Biochemist: The target is a MADS-box domain protein from the Pentapetalae, a group of flowering plants, and the binder is a 63-residue minibinder.

Target sequence: MGRVKLQIKRIENNTNRQVTFSKRRNGLIKKAYELSILCDIDIALIMFSPSGRLSHFSGKRRIEDVLSRYINMPDHDRGGVVRNKEFLLGTLKTLKMESDIALQIANPTAVNSNLEVTYILFS

Starting binder: MSKEEKEEALVFAEKSFEFIKKKTKKKPNKKLKKSLDFFGKEIEKQKKSKDPSSFYFFYALLN

Backbone model:
């Protein structure tokens, strides 16, 4: 009886964390979009949900282009040394794989599973 | 994601945010100020968070 009650509470707490993250994510995206327009800047916003799921936002440019420019920018122009180069390159590789999957969905001859929901707006 | 990787990502986000602040401080705009305040508060929340299960980082380039 107590064991079942504790499991229900854990499920509710995880749901609350996901809802809270989703609201914070949406607020962050709105503000990032506003900054990109007001300052005429390229922005990459990378977010990890409580479950570890990667979410991202970029304005007019693709996020992989923004990250690549940032990583390859001279340290003087960037205002500092990129200390997490390996992490950023790994993230960029993940984002490029997601982009390649999106292109495959837009071209039905390269069938791929389970990304149709994300890219329905392209058809 | 390790605690060290999260801390490094937060430092990176903070440096990116300070870079934007420097490049935009001479153009006062209420919407810009609100957006900068919002991101500043979000970075501080991530730094003080005891829950490592969610986080973000932020990169920006001036054109």
């Amino acid at each position: 009886m107590g064991r079942v009650k504790l499991q229900i509470k854990r499920i509710e707490n995880n749901t609350n964390r996901q809802v809270t993250f989703s609201k914070r994510r949406n607020g962050l995206i709105k503000k990032a979009y506003e900054l990109s327009i007001l300052c005429d800047i390229d922005i990459a916003l990378i977010m990890f949900s409580p479950s570890g799921r990667l979410s991202h936002f970029s304005g007019k440019r693709r996020i992989e282009d923004v990250l690549s420019r940032y990583i390859n920018m001279p340290d003087h122009d960037r205002g500092g040394v990129v200390r997490n180069k390996e992490f950023l390159l790994g993230t960029l590789k993940t984002l490029k794989m997601e982009s390649d999957i999106a292109l495959q969905i837009a071209n039905p001859t390269a069938v791929n599973s389970n990304l149709e929901v994300t890219y329905i707006l392209f058809s | 994601m390790s605690k060290e990787e999260k801390e490094e990502a937060l430092v990176f986000a903070e440096k990116s945010f300070e870079f934007i602040k420097k490049k935009t401080k001479k153009k006062p705009n209420k919407k810009l100020k609100k957006s900068l305040d919002f991101f500043g508060k979000e970075i501080e929340k991530q730094k003080k968070s005891k829950d490592p299960s969610s986080f973000y980082f932020f990169y920006a380039l001036l054109n």

Where is the site?

Structural biologist: It spans the target's strand from Asp42 to Phe48, the helix bearing Arg24 and Leu28, and helices around Tyr70 and Phe87. The binder brings two helices and a strand. All structures and binding changes here are computed, not measured. Each variant is compared with the template, the best design up to that point.

Biochemist: Binder Ser53, in a loop, rests against target Pro50. True or false: Ser53 to Asn strengthens binding.

Structural biologist: False; predicted binding is essentially unchanged. Asn53 only grazes target Phe48, Ser49 and Pro50, so this position probably contributes little. Ser53 stays.

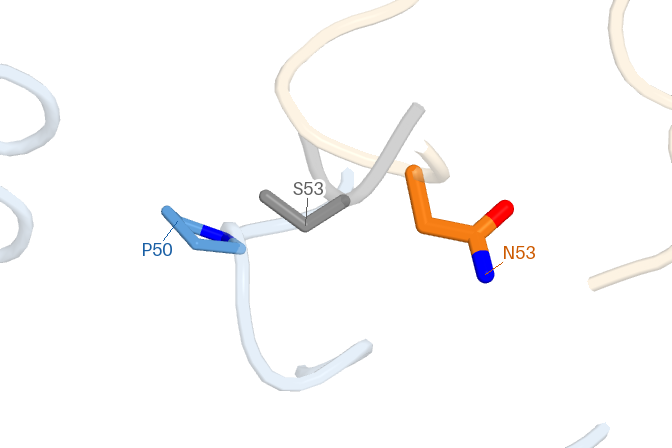
Binder Ser53 to Asn beside target Pro50, with the old side chain gray, the new one orange and target residues blue. Throughout, dashed lines are the polar contacts of just the one model drawn; the description keeps to bonds found in a majority of the models.

Biochemist: Leu62, on the binder's strand, contacts target Ile41. Is binding diminished in the Leu62 to Ile variant?

Structural biologist: No, it is predicted to be undiminished, though no better. Ile62 just brushes target Ile41 and Arg69, and binder Asn63 loses a hydrogen bond to the target backbone, apparently at little cost. The template stands.

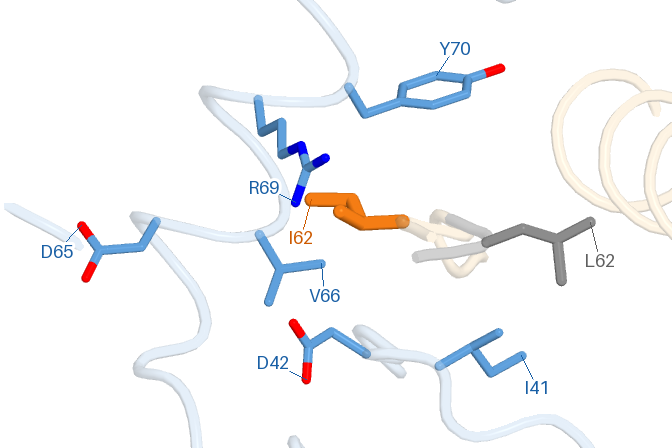
Binder Leu62 to Ile, with target Ile41, Asp42 and Arg69.

Biochemist: Binder Tyr59 pairs its backbone with target Ala44 and lies against Ala44, Leu67 and Tyr70. Should the Tyr59 to Phe variant bind worse than the template?

Structural biologist: No, it is expected to bind better, and it becomes the template. The binder repositions: Phe59 meets target Leu45, on the strand's opposite face, and binder Phe12 gains contact with target Phe87. The pairing slips by one residue, leaving binder Ala60 opposite Ala44. Losing the hydroxyl may suit the nonpolar surroundings of Leu45, but the gain could come from the whole rearrangement.

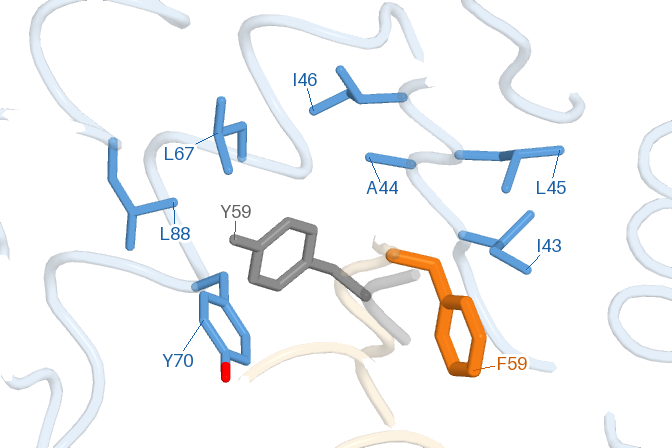
Binder Tyr59 to Phe, with target Ala44, Leu45, Leu67 and Tyr70.

Biochemist: Besides its backbone bond to Ala44, binder Ala60 touches target Tyr70. Up, down, or flat: binding after Ala60 to Val?

Structural biologist: Up, in the prediction, so Val60 is carried forward. It keeps both interactions, while binder Glu42 gains packing against target Arg24, and binder Tyr56 against target Phe48. Valine's branched side chain favors strands and plausibly fills the space beside Tyr70 better.

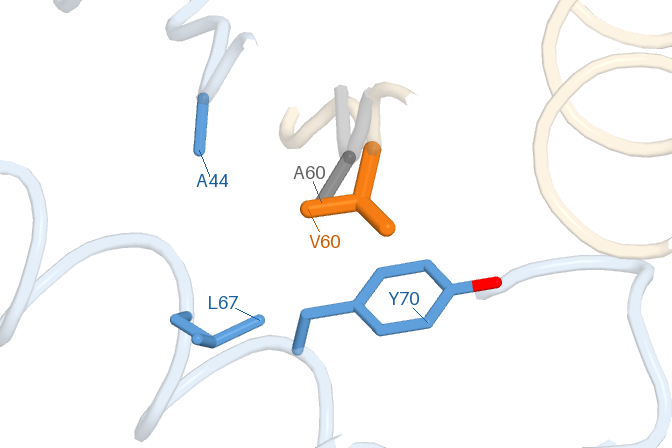
Binder Ala60 to Val, with target Ala44, Leu67 and Tyr70.

Biochemist: Binder Leu62 now pairs with the backbone of target Asp42 and touches Asp42, Val66, Arg69, Tyr70 and Met73. True or false: in this setting, Leu62 to Ile strengthens binding.

Structural biologist: False; computed binding hardly moves. Ile62 keeps the backbone bond and all the packing except that against Asp42. The patch seems to accept either isomer, and Leu62 remains.

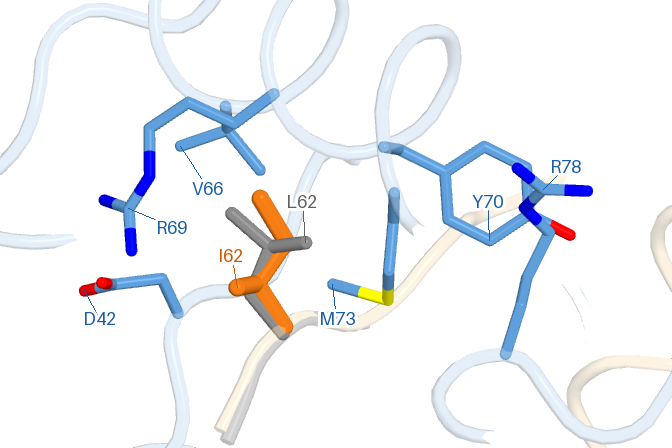
Binder Leu62 to Ile, with target Asp42, Val66, Arg69, Tyr70 and Met73.

Biochemist: Phe12, in the binder's first helix, sits against target Val82, Phe87 and Leu88. Is binding diminished in the Phe12 to Ile variant?

Structural biologist: No; predicted binding is enhanced, and Ile12 joins the template. It gives up Val82 but retains Phe87 and Leu88, while binder Met1 and Ala9 come into contact with Phe87. A few contacts elsewhere are lost, but the smaller hydrophobic side chain may let this helix settle more snugly around Phe87.

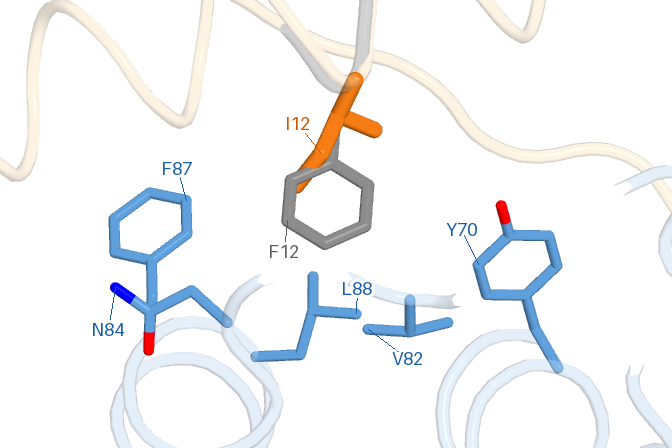
Binder Phe12 to Ile, with target Val82, Phe87 and Leu88.

Biochemist: In this template, binder Phe59 covers target Ile43 and Leu45. Would you expect the Phe59 to Val variant to bind worse?

Structural biologist: Yes, it is modelled as worse, so Phe59 stays. Val59 reaches Ile43 but not Leu45, and binder Tyr56 loses its packing against target Phe48. Valine suits a strand, but is probably too short to span this hydrophobic surface.

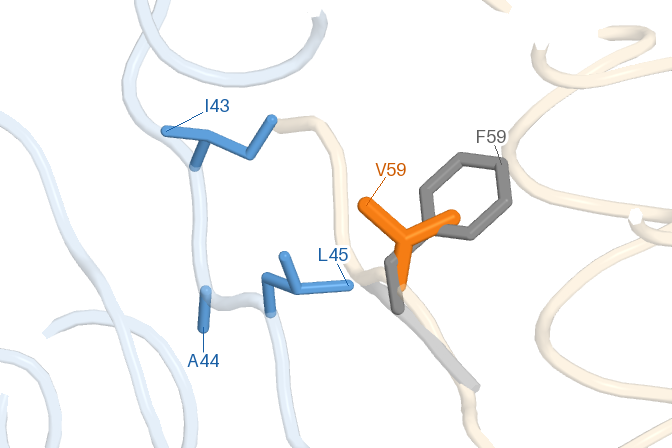
Binder Phe59 to Val, with target Ile43, Ala44 and Leu45.

Biochemist: Glu5, in the binder's first helix, leans on target Phe87. Up, down, or flat after Glu5 to Ala?

Structural biologist: Flat, as predicted binding goes. Ala5 still touches Phe87, suggesting that the acidic group adds little beside that ring. The template keeps Glu5.

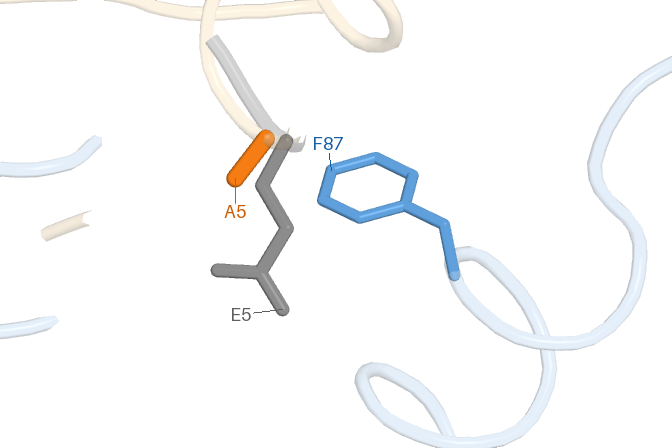
Binder Glu5 to Ala, beside target Phe87.

Biochemist: One helical turn along, binder Ala9 also touches target Phe87. True or false: Ala9 to Leu strengthens binding.

Structural biologist: False; predicted binding gets much weaker, and Ala9 stays. Leu9 reaches both Phe48 and Phe87 of the target, but binder Glu8 loses contact with Phe87, and binder Glu42 and Lys45 lose packing against target Arg24. The extra bulk probably acts as a wedge, disturbing the fit well beyond the mutation.

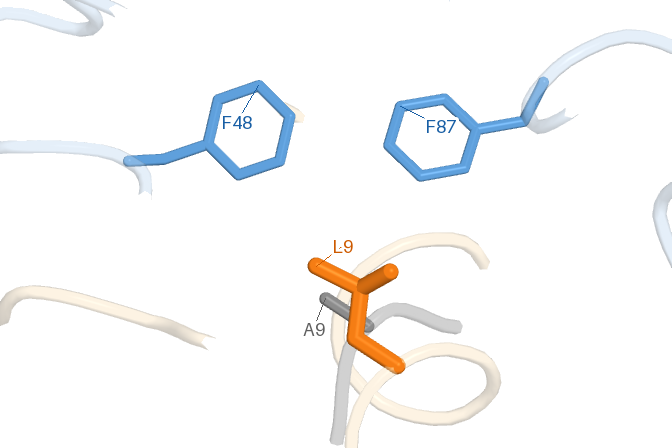
Binder Ala9 to Leu, with target Phe48 and Phe87.

Biochemist: Phe38, in the binder's second helix, lies across target Gly27, Leu28 and Lys31. Is binding diminished in the Phe38 to Asn variant?

Structural biologist: Yes, diminished in the prediction. Asn38 touches only Lys31, and binder Ser35 loses its hydrogen bond to target Glu34. Glycine leaves a shallow hollow on a helix, which a ring can presumably cover better than a small polar amide. Phe38 is retained.

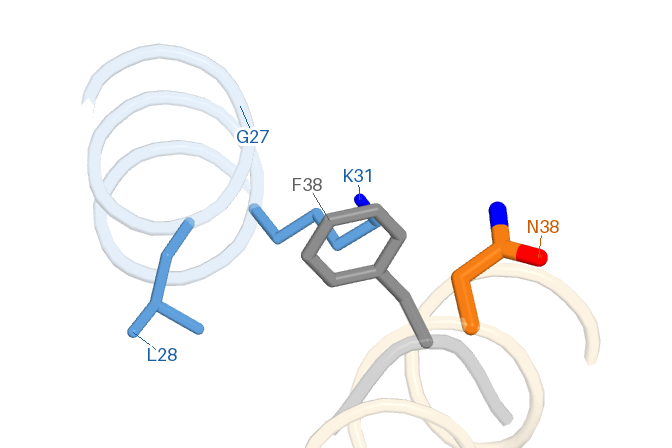
Binder Phe38 to Asn, with target Gly27, Leu28 and Lys31.

Biochemist: Binder Val60 pairs with target Ala44 and contacts Tyr70. Should the Val60 to Leu variant bind worse than the template?

Structural biologist: Yes, far worse by prediction, so Val60 stays. Leu60 keeps those interactions and adds target Leu67, but binder Leu62 loses Tyr70, and contacts with target Cys39 and Phe48 disappear. Taken with the alanine result, this suggests a tight space that valine fills and leucine overfills.

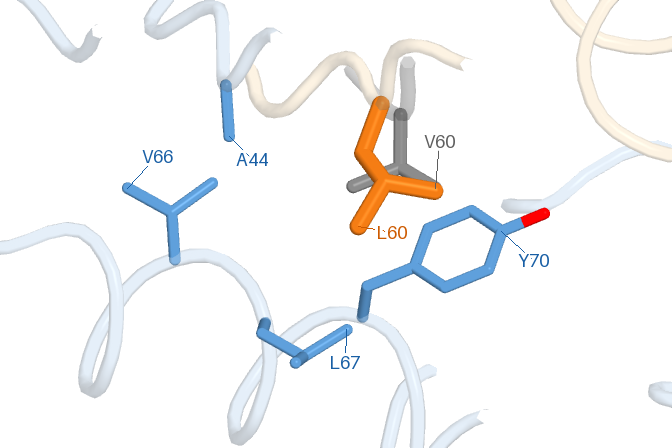
Binder Val60 to Leu, with target Ala44, Leu67 and Tyr70.

Biochemist: Glu42, in the binder's second helix, forms a salt bridge with target Arg24 and lies along Arg24 and Leu28. Up, down, or flat after Glu42 to Arg?

Structural biologist: Down, computationally, and the mutation is dropped. Arg42 still touches Leu28, but the salt bridge gives way to two neighboring positive charges, and the packing against Arg24 goes too. Either change could contribute.

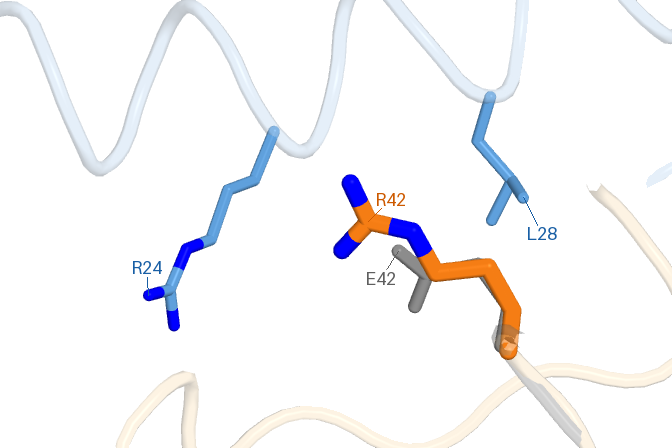
Binder Glu42 to Arg, with target Arg24 and Leu28.

Biochemist: Binder Phe58 pairs its backbone with target Ile46 and nestles among Ile46, Phe48, Phe87 and Leu88. True or false: Phe58 to Met strengthens binding.

Structural biologist: False; predicted binding gets weaker, so Phe58 stays. Met58 has all the same partners, so the contacts alone do not explain it. A rigid ring may fit among the target's aromatic side chains better than a flexible chain does.

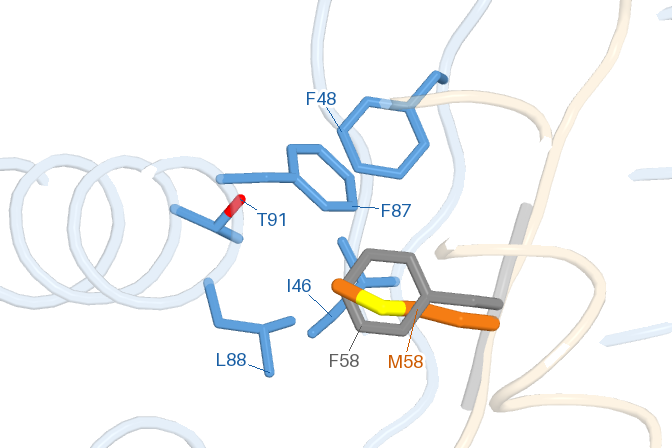
Binder Phe58 to Met, with target Ile46, Phe48, Phe87 and Leu88.

Biochemist: Back to binder Glu42, with its salt bridge to target Arg24 and packing against Arg24 and Leu28. Is binding diminished in the Glu42 to Asp variant?

Structural biologist: Yes, sharply in the prediction, even more than with arginine. Asp42 keeps the salt bridge and Leu28, but neither it nor binder Lys45 packs against Arg24, and contacts with target Cys39 and Phe48 are lost. Charge alone seems insufficient: the shorter side chain may make its bridge at the expense of the surrounding fit. Glu42 remains.

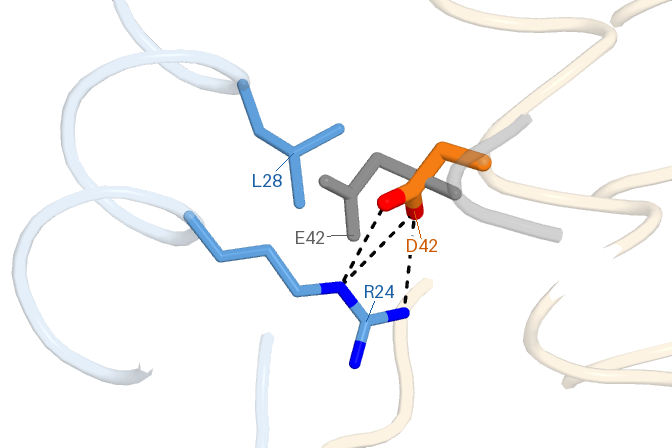
Binder Glu42 to Asp, with target Arg24 and Leu28.

Biochemist: Binder Ser53 now only skims target Arg17 and Pro50. On this template, should the Ser53 to Asn variant bind worse?

Structural biologist: No, it is expected to bind about the same. Asn53 is just as loosely engaged with both residues, again suggesting a position on the fringe of the interface. Ser53 stays.

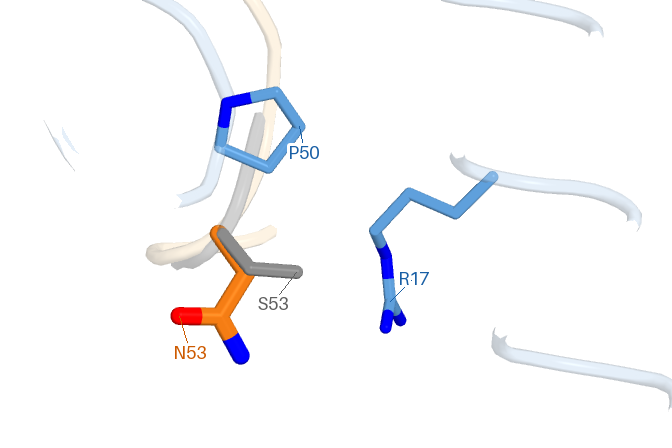
Binder Ser53 to Asn, with target Arg17 and Pro50.

Biochemist: Phe55, in the loop leading into the binder's strand, contacts target Phe21, Arg24, Leu28 and Met47. Up, down, or flat after Phe55 to Lys?

Structural biologist: Far down in predicted binding, so Phe55 is kept. Lys55 holds on to Phe21 alone, and binder Lys45 and Tyr56 lose their contacts with target Arg24 and Phe48. A positive charge is probably a poor substitute for a ring in a largely hydrophobic pocket bordered by arginine.

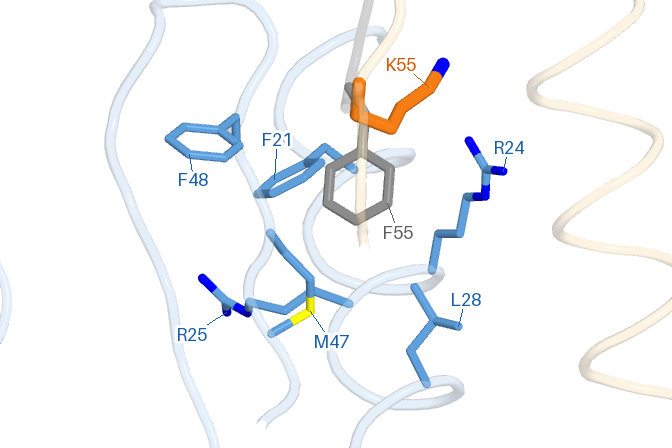
Binder Phe55 to Lys, with target Phe21, Arg24, Leu28 and Met47.

Biochemist: Lys31, in the binder's second helix, rests against target Glu34 and Leu38. True or false: Lys31 to Arg strengthens binding.

Structural biologist: False; modelled binding is essentially unchanged. Arg31 touches the same residues, so either long, basic side chain seems to serve. Lys31 stays.

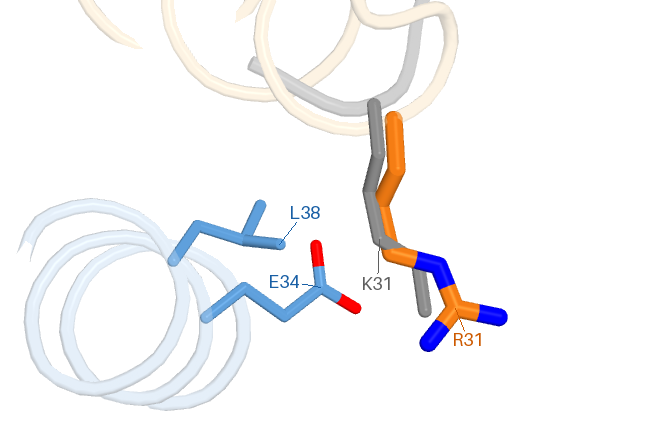
Binder Lys31 to Arg, with target Glu34 and Leu38.

Biochemist: Which design comes out best overall?

Structural biologist: The one carrying Tyr59 to Phe, Ala60 to Val and Phe12 to Ile. It is predicted to bind far better than the starting design, and its interface is modelled with confidence.

Final binder: MSKEEKEEALVIAEKSFEFIKKKTKKKPNKKLKKSLDFFGKEIEKQKKSKDPSSFYFFFVLLN

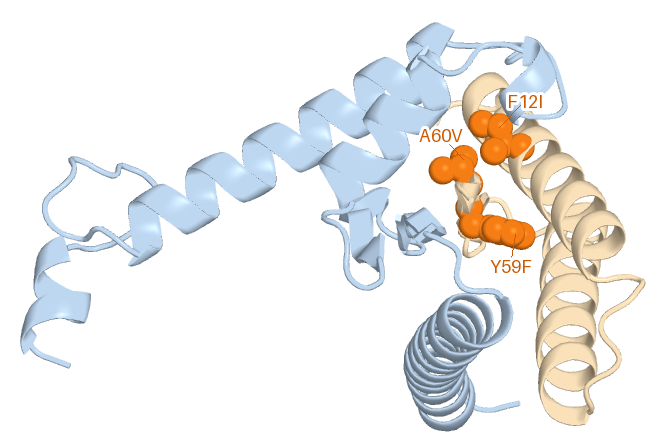
The whole final complex, with the target pale blue, the binder pale orange and the side chains that differ from the start as orange spheres.

Biochemist: So what does this target want from a binder?

Structural biologist: The predictions favor a strand whose backbone pairs binder Tyr56, Phe58, Val60 and Leu62 with target Phe48, Ile46, Ala44 and Asp42. They favor phenylalanine at binder positions 58 and 59, one on each face, and compact valine at 60. Against the target's helix, they favor rings at binder 38 and 55, both reaching Leu28, and glutamate at 42, with the charge and length to suit Arg24. Near target Phe87, they prefer alanine at binder 9 and isoleucine at 12.

Binder positions 5, 31, 53 and 62 tolerate the substitutions tried. What the predictions disfavor is leucine's bulk at 9 or 60, replacing those phenylalanines with smaller, flexible or polar side chains, and shortening Glu42 or reversing its charge. A mutation can add a contact or preserve a salt bridge and still cost predicted binding, so judge it by the fit of the whole interface.